The target is a cupin domain-containing protein from Micrococcales.

Target sequence: MLQATTIILEHTSIPPEQVVEGSPTTGLAVLVEGTPEIGVWEHTPGVSTDIEVDELHVVLAGDATLEIEGHETLYLVPGAIVRLTTGMRTTWTVRETLRKLYVA

Starting nanobody (VHH) binder, numbered sequentially along the chain: EVQLLESGGGEVQPGGSLRLSCAASGFTFDDDVLSWYRQAPGKQREWVSVILFIPGTVYAESVKGRFTISRDNAKNTLYLQMSSLRAEDTAVYYCAKLEYGEVYLRPTYWGQGTLVTVKP

Co-folded model of the target and the binder:
């Protein structure tokens, strides 16, 4: 049995061209395969950029700022619920390791 | 108009249980995203649990395994079953209806709250 808040995630490096500050890494585990896919994602402290895909997520732990080009800046604390859509350009400023449950 | 009314709060000993209810009016439960928050004295309001319109419930780490969120669409009522209560659970509990913003769902409608006191 796997628990979304406590599962150990294997981390990988973020491509250097996406790293703005620090040496953050991300981890990912898929909990439920299908449509929608449900999984757990996390990002260690640091600043990175990304181009997003369609997903809804609920922040489980951490503290971060999410900047989305053309949209208001979001402060991510546990309980924040965000809907991202394909093509959004984002900057993630993570202060405490951010873990989220995603639905995609 | 959307109205949310919490009830079920009270005083309880450590380890006890309470069930909170949130009666909704002005809309009928369908694909709504509904949540519980709490505010302890001197602290900011914090998220407790959310129930999504797709299958799934999500809990703050501090309450996981002890609290259960549910809803009864026929009664237009959201519930929070609390068990194994601790002193740190003492707070005013609020239900909220989340509404779509530009890129995130935002708690837009709030109840007046119901006080839960866990005695030392």
């Amino acid at each position: 049995m796997l628990q979304a808040t406590t599962i150990i995630l294997e981390h990988t490096s973020i491509p250097p061209e996406q790293v703005v500050e620090g040496s953050p890494t991300t981890g990912l585990a898929v909990l439920v395969e299908g449509t929608p896919e449900i999984g757990v994602w996390e990002h260690t402290p640091g600043v990175s950029t990304d181009i997003e895909v369609d997903e809804l997520h609920v922040v489980l732990a951490g503290d971060a700022t999410l900047e989305i080009e053309g949209h208001e800046t979001l402060y991510l604390v546990p309980g924040a619920i965000v809907r991202l859509t394909t093509g959004m350009r984002t900057t993630w400023t993570v202060r405490e390791t951010l873990r989220k449950l995603y639905v995609a | 108009e959307v109205q949310l009314l919490e009830s079920g709060g009270g005083e309880v000993q450590p380890g006890g249980s309470l069930r909170l209810s949130c009666a909704a009016s002005g809309f009928t439960f369908d694909d709504d995203v509904l949540s519980w928050y709490r505010q302890a004295p001197g602290k900011q309001r914090e998220w407790v649990s959310v129930i999504l319109f797709i299958p799934g419930t999500v809990y703050a780490e501090s309450v996981k395994g002890r609290f259960t969120i549910s809803r009864d669409n026929a009664k237009n009522t959201l519930y929070l079953q609390m068990s194994s209560l601790r002193a740190e659970d003492t707070a005013v509990y609020y239900c909220a209806k989340l509404e779509y913003g530009e890129v995130y769902l935002r708690p837009t409608y709030w109840g007046q709250g119901t006080l839960v006191t866990v005695k030392p």

The structures and binding effects described here may be plausible, but all are computed and none is measured.

Q: What does Leu98Gly do in the binder's CDR3 loop?

A: Predicted binding is weaker, so the starting design remains the template, the best design so far. Leu98 only grazes target Ile81, yet the mutant has no reliable modelled placement. Glycine may leave the loop too flexible.

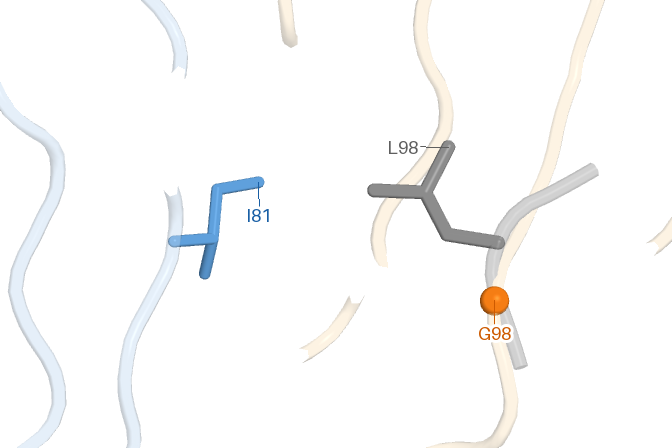
Leu98Gly is shown near target Ile81, with the old side chain gray, the new one orange and the target blue. Each close-up shows one of several predicted models, with close polar atoms joined by dashes; the text counts only contacts that most of the models share.

Q: How does Phe29Leu in CDR1 fare together with Val103Leu and Tyr104Ala in CDR3?

A: Predicted affinity rises, and this mutant becomes the template. Binder position 29 makes no lasting contact either way. Leu103, like valine, rests against target Ile68, His71 and Leu74 and shares a backbone hydrogen bond with target Arg83. Ala104 gives up tyrosine's packing against target Leu74 and Val82, while binder Pro55 gains contact with target Leu101 and Val103. Removing the ring may let the binder settle differently, but no single replacement can be credited.

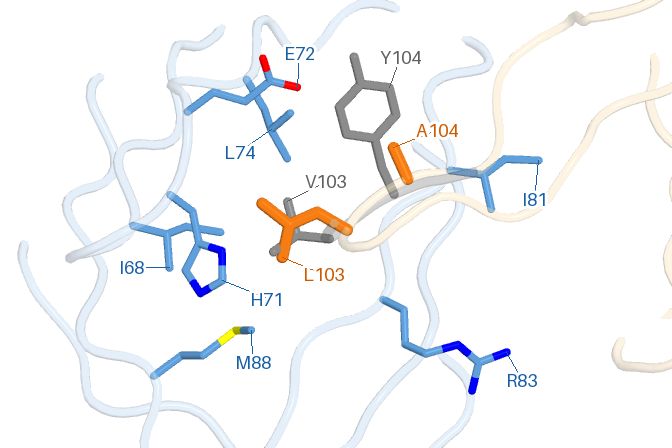
Val103Leu and Tyr104Ala appear with target Ile68, His71, Leu74 and Arg83.

Q: What follows from Leu52Asp and Ile54Leu in CDR2, plus Arg106Leu in CDR3?

A: The predicted effect is strongly negative, and no dependable complex emerges. In the template, Leu52 lightly touches target Val58 and Ile81, Ile54 meets target Pro36 and Val103, and Arg106 forms a salt bridge with target Glu72. A charged aspartate beside nonpolar residues could be costly, though its effect is not isolated.

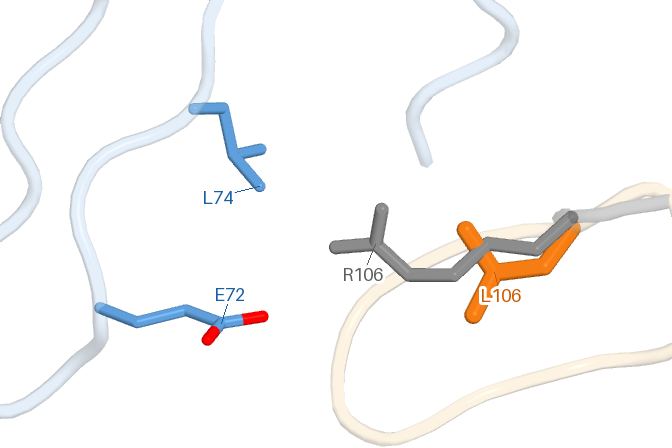
Arg106Leu is drawn near target Glu72 and Leu74, with the mutant laid onto the template's pose.

Q: What if Glu102Asp shortens an acidic side chain in CDR3?

A: It is expected to help, and it is carried forward. Glutamate hardly reaches target His71, whereas aspartate packs against it and forms a hydrogen bond. Binder Tyr100 also gains a hydrogen bond to target Arg83. These gains apparently outweigh bringing the acid near the like charge of target Glu72.

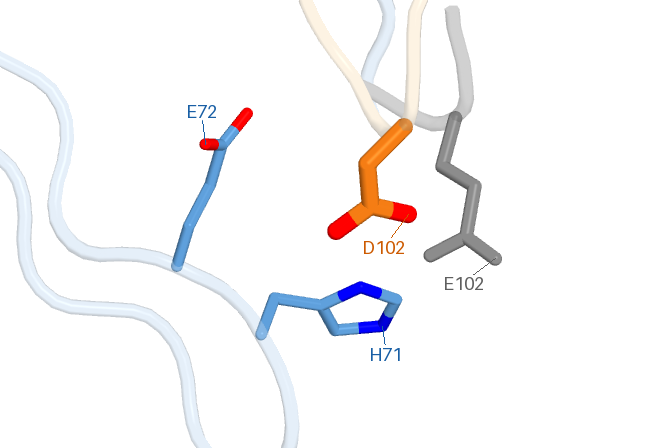
Glu102Asp is shown beside target His71 and Glu72.

Q: And Tyr59Phe in CDR2, combined with Leu103Ile and Arg106Glu?

A: Predicted affinity falls sharply, so the template stays. Binder position 59 still just brushes target Thr5, and Ile103 keeps leucine's contacts. The salt bridge to target Glu72 disappears, as does the contact between binder Pro55 and target Leu101. The new glutamate might repel Glu72, or isoleucine might fit awkwardly, but the causes cannot be separated.

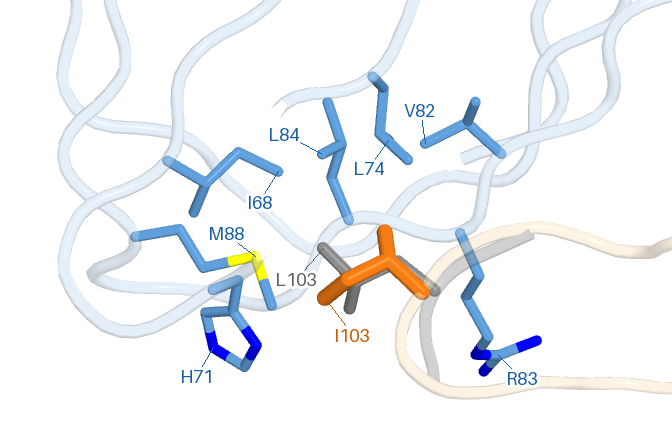
Leu103Ile sits among target Ile68, His71, Leu74, Arg83 and Met88.

Q: How does the binder respond to Val50Phe in CDR2?

A: This is expected to hurt badly and is not kept. Val50 makes only faint contact with target Ile81, and the mutant cannot be placed with confidence. There is probably too little room for a ring, since a light contact need not mean empty space.

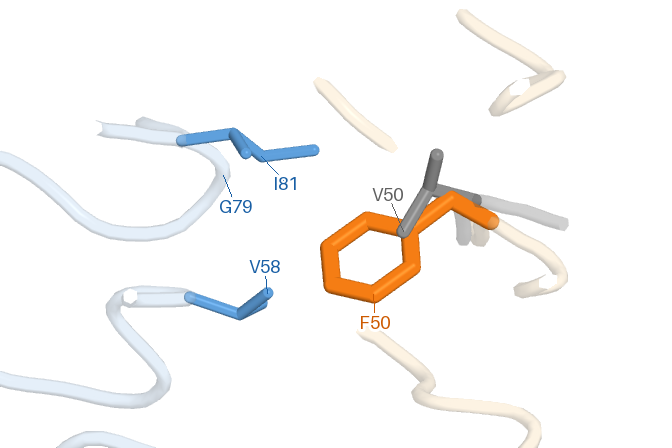
Val50Phe appears with target Val58, Gly79 and Ile81.

Q: What happens when Leu103Val restores the binder's starting residue?

A: Predicted binding is stronger, making this the new template. Valine loses target Ile68 and Met88 but retains His71, Leu74 and the backbone bond to Arg83. Binder Asp102 gains a hydrogen bond to the backbone of target Glu72, and binder Ala104 now meets target Leu74. The smaller side chain seems to let its neighbours draw closer.

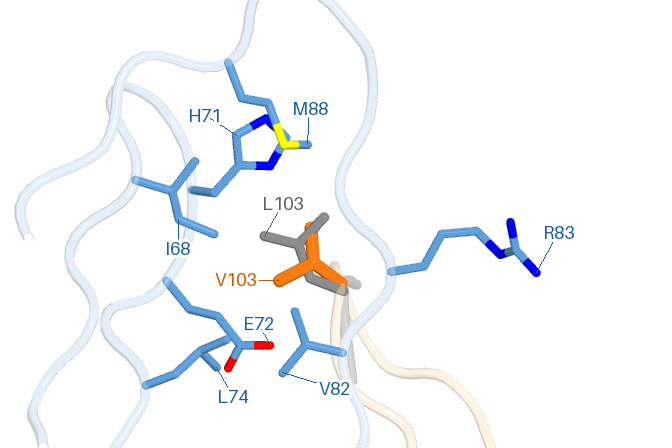
Leu103Val is drawn with target Ile68, His71, Glu72, Leu74, Arg83 and Met88.

Q: What is the joint effect of Ile54Thr, Asp102Ser and Arg106Ser?

A: Predicted binding is much weaker, and the template is unchanged. Thr54 loses isoleucine's nonpolar contacts with target Pro36 and Val103. Ser102 keeps only a hydrogen bond to target His71, and Ser106 cannot form the salt bridge to target Glu72. Losses in both loops may add up, with each one's share unknown.

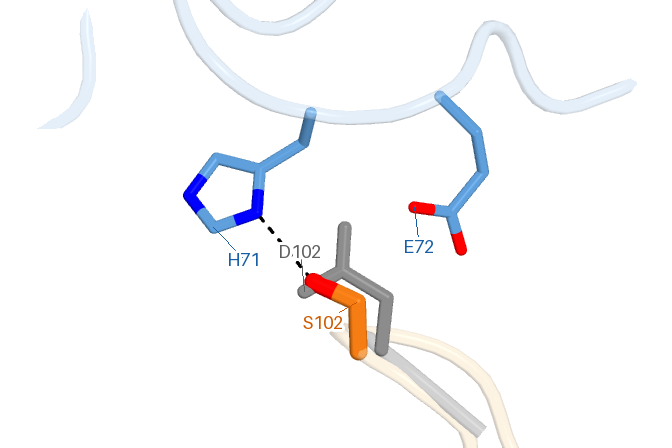
Asp102Ser is shown next to target His71 and Glu72.

Q: What about Val103Pro in the binder?

A: The predicted effect is negative, so valine stays. Proline keeps the backbone bond to target Arg83, presumably through its carbonyl, and even adds contact with target Ile68. However, binder Asp102 loses its packing against target His71 and its bond to the Glu72 backbone, and binder Val50 loses target Ile81. The rigid ring may pull the loop out of position.

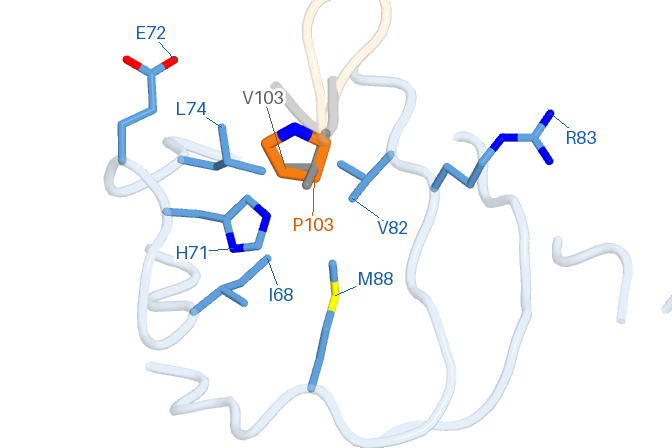
Val103Pro appears among target Ile68, His71, Leu74 and Arg83.

Q: How does an aromatic replacement, Asp102Tyr, compare with the template?

A: Predicted affinity falls steeply, and aspartate is retained. The mutant yields no trustworthy bound structure. Tyrosine is probably too large to reproduce aspartate's close hydrogen bonds with target His71 and the Glu72 backbone.

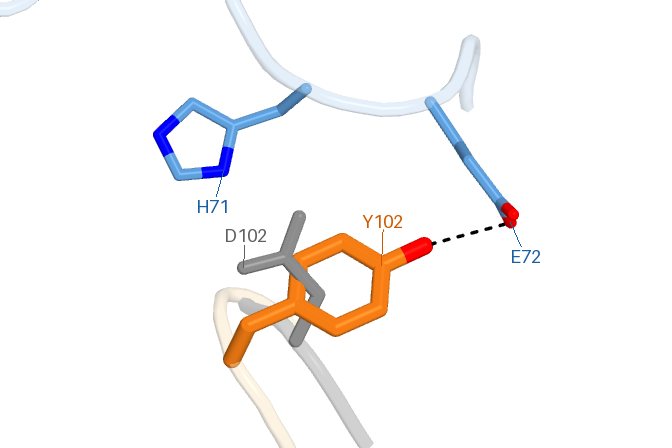
Asp102Tyr is drawn beside target His71 and Glu72.

Q: What comes of combining Ile54Val, Asp102Asn and Ala104Trp?

A: The combination is expected to hurt greatly and is dropped. The template's residues contact target Pro36 and Val103, His71 and Glu72, and Leu74, respectively, but the mutant's placement is too uncertain to compare. Crowding by tryptophan is one plausible cause, although the other replacements may contribute.

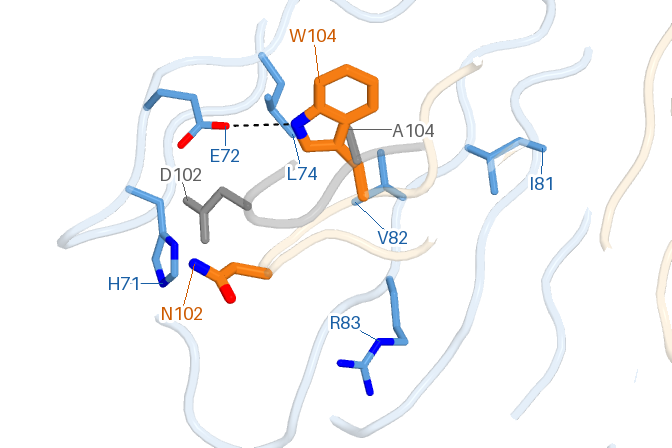
Ala104Trp and Asp102Asn are shown with target His71, Glu72, Leu74 and Val82.

Q: What does Pro55Phe do in CDR2?

A: Predicted binding is about the same, so proline remains. Both residues contact target Leu101 and Val103, and phenylalanine trades target Ile38 for Leu56, Val58 and Tyr102. Meanwhile, binder Leu52 takes over from Val50 against target Ile81. Touching more of the target brings no clear advantage here.

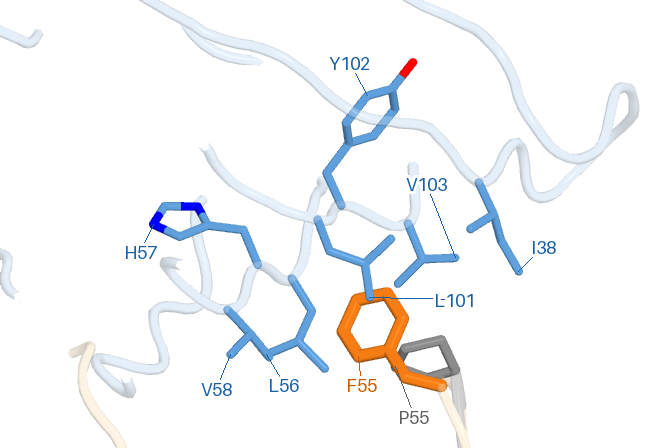
Pro55Phe appears with target Ile38, Leu56, Val58, Leu101, Tyr102 and Val103.

Q: How does Arg106Leu behave on its own?

A: The predicted effect is roughly neutral, and the template keeps arginine. Leucine loses the salt bridge to target Glu72 and finds no stable contact in its place. That bridge therefore seems dispensable, which points toward the CDR2 replacements in the earlier mutant containing Arg106Leu, although the template has since changed.

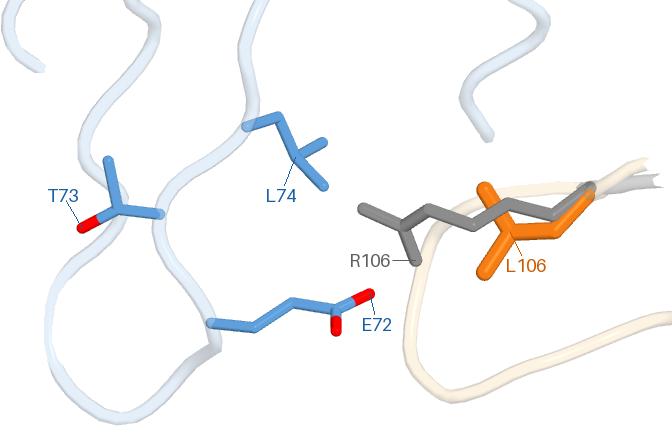
Arg106Leu is shown near target Glu72, Thr73 and Leu74.

Q: What if Ala104Val adds a little bulk to CDR3?

A: Predicted binding becomes far weaker, so alanine stays. Valine still rests against target Leu74, and binder Val103 gains target Ile68, but binder Asp102 loses its packing and hydrogen bond with target Glu72. The branched side chain may displace the loop, at a cost that relief from the nearby like charge does not repay.

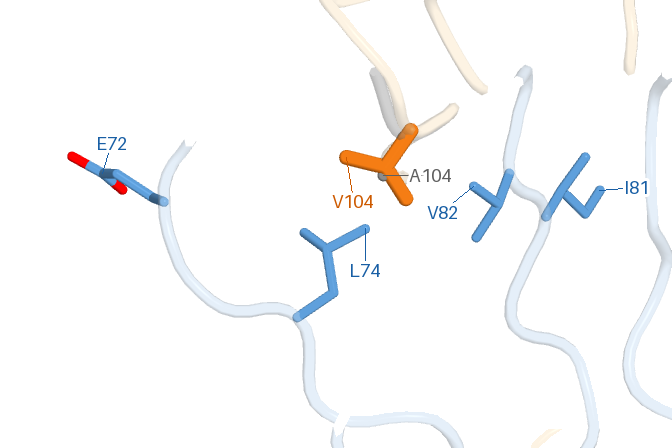
Ala104Val is drawn with target Glu72, Leu74, Ile81 and Val82.

Q: And going smaller, with Ala104Gly?

A: Predicted affinity falls, though less severely, and alanine is again kept. Glycine loses the packing against target Leu74 and only skims target Glu72, Ile81 and Val82. A methyl group appears to supply contact without crowding, and alanine may also steady the backbone.

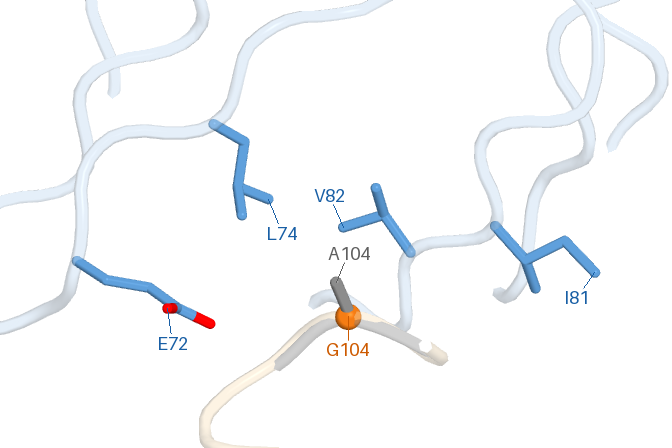
Ala104Gly appears beside target Glu72, Leu74, Ile81 and Val82.

Q: What results from Tyr100Trp in CDR3?

A: The predicted effect is positive, and the replacement joins the template. Tryptophan gives up tyrosine's hydrogen bond to target Arg83 but still lies against that residue, and it also reaches target Leu56 and Val82. Binder Leu52 gains packing against target Ile81. The broader nonpolar contact probably outweighs the lost bond.

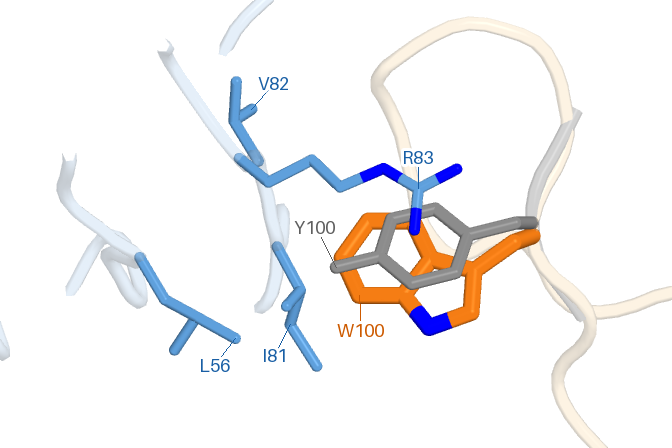
Tyr100Trp is shown with target Leu56, Ile81, Val82 and Arg83.

Q: How does Leu52Ser in CDR2 fare?

A: It is expected to hurt, so leucine remains. Serine loses the contact with target Ile81, as does binder Val50. Binder Ile54 also parts from target Pro36, and binder Val58 from target Leu101. A new backbone hydrogen bond from binder Asp102 to target Arg83 does not compensate. Leucine likely supports the surrounding nonpolar patch.

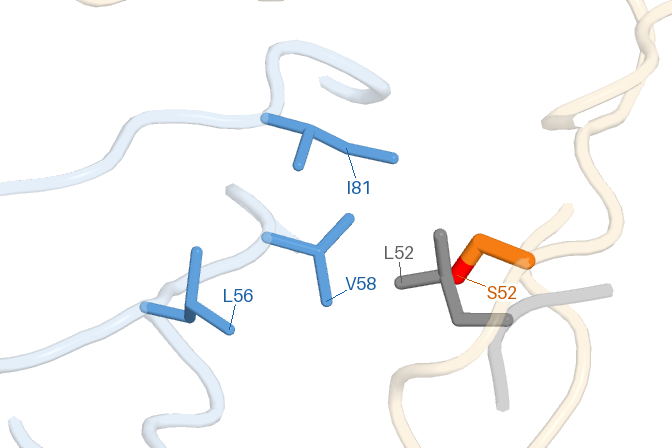
Leu52Ser is drawn near target Leu56, Val58 and Ile81.

Q: Which design ranks best overall?

A: It carries Phe29Leu, Tyr100Trp, Glu102Asp and Tyr104Ala, with valine restored at position 103. Its predicted binding is far stronger than the starting design's, and its interface is modelled with confidence.

Final sequence: EVQLLESGGGEVQPGGSLRLSCAASGFTLDDDVLSWYRQAPGKQREWVSVILFIPGTVYAESVKGRFTISRDNAKNTLYLQMSSLRAEDTAVYYCAKLEWGDVALRPTYWGQGTLVTVKP

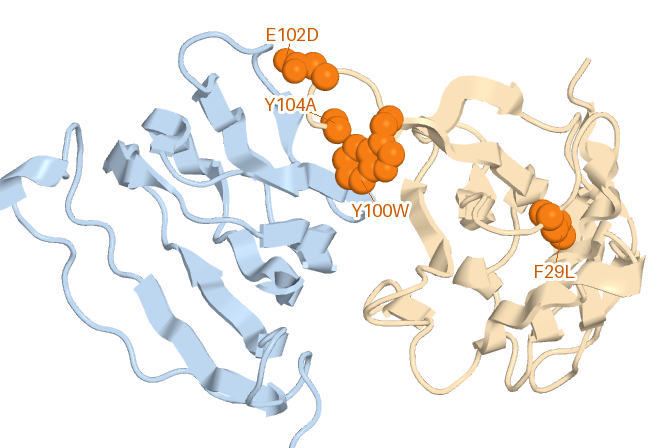
The whole complex shows the target in pale blue and the binder in pale orange, with side chains that differ from the start as orange spheres.

Q: What does this target want from a binder?

A: The predictions favor nonpolar cover for its strands: binder Val50 and Leu52 against target Ile81, Ile54 and Pro55 around target Val103, and a broad aromatic, Trp100, against target Leu56, Val82 and Arg83. In CDR3 they also favor a short hydrogen-bonding aspartate at 102, a compact valine at 103 and alanine at 104, with the backbones of binder Val103 and Leu105 pairing with target Arg83 and Ile81. Binder Trp47, Val58, Glu61 and Lys64 make contacts too, but like Leu105 they are untested.

The predictions argue against glycine at binder position 98 or 104, a large ring at 50 or 102, serine at 52, proline at 103 and even modest extra bulk at 104. Phenylalanine at 55 and leucine at 106 are tolerated. Overall, they favor side chains that fit while preserving their neighbours' contacts.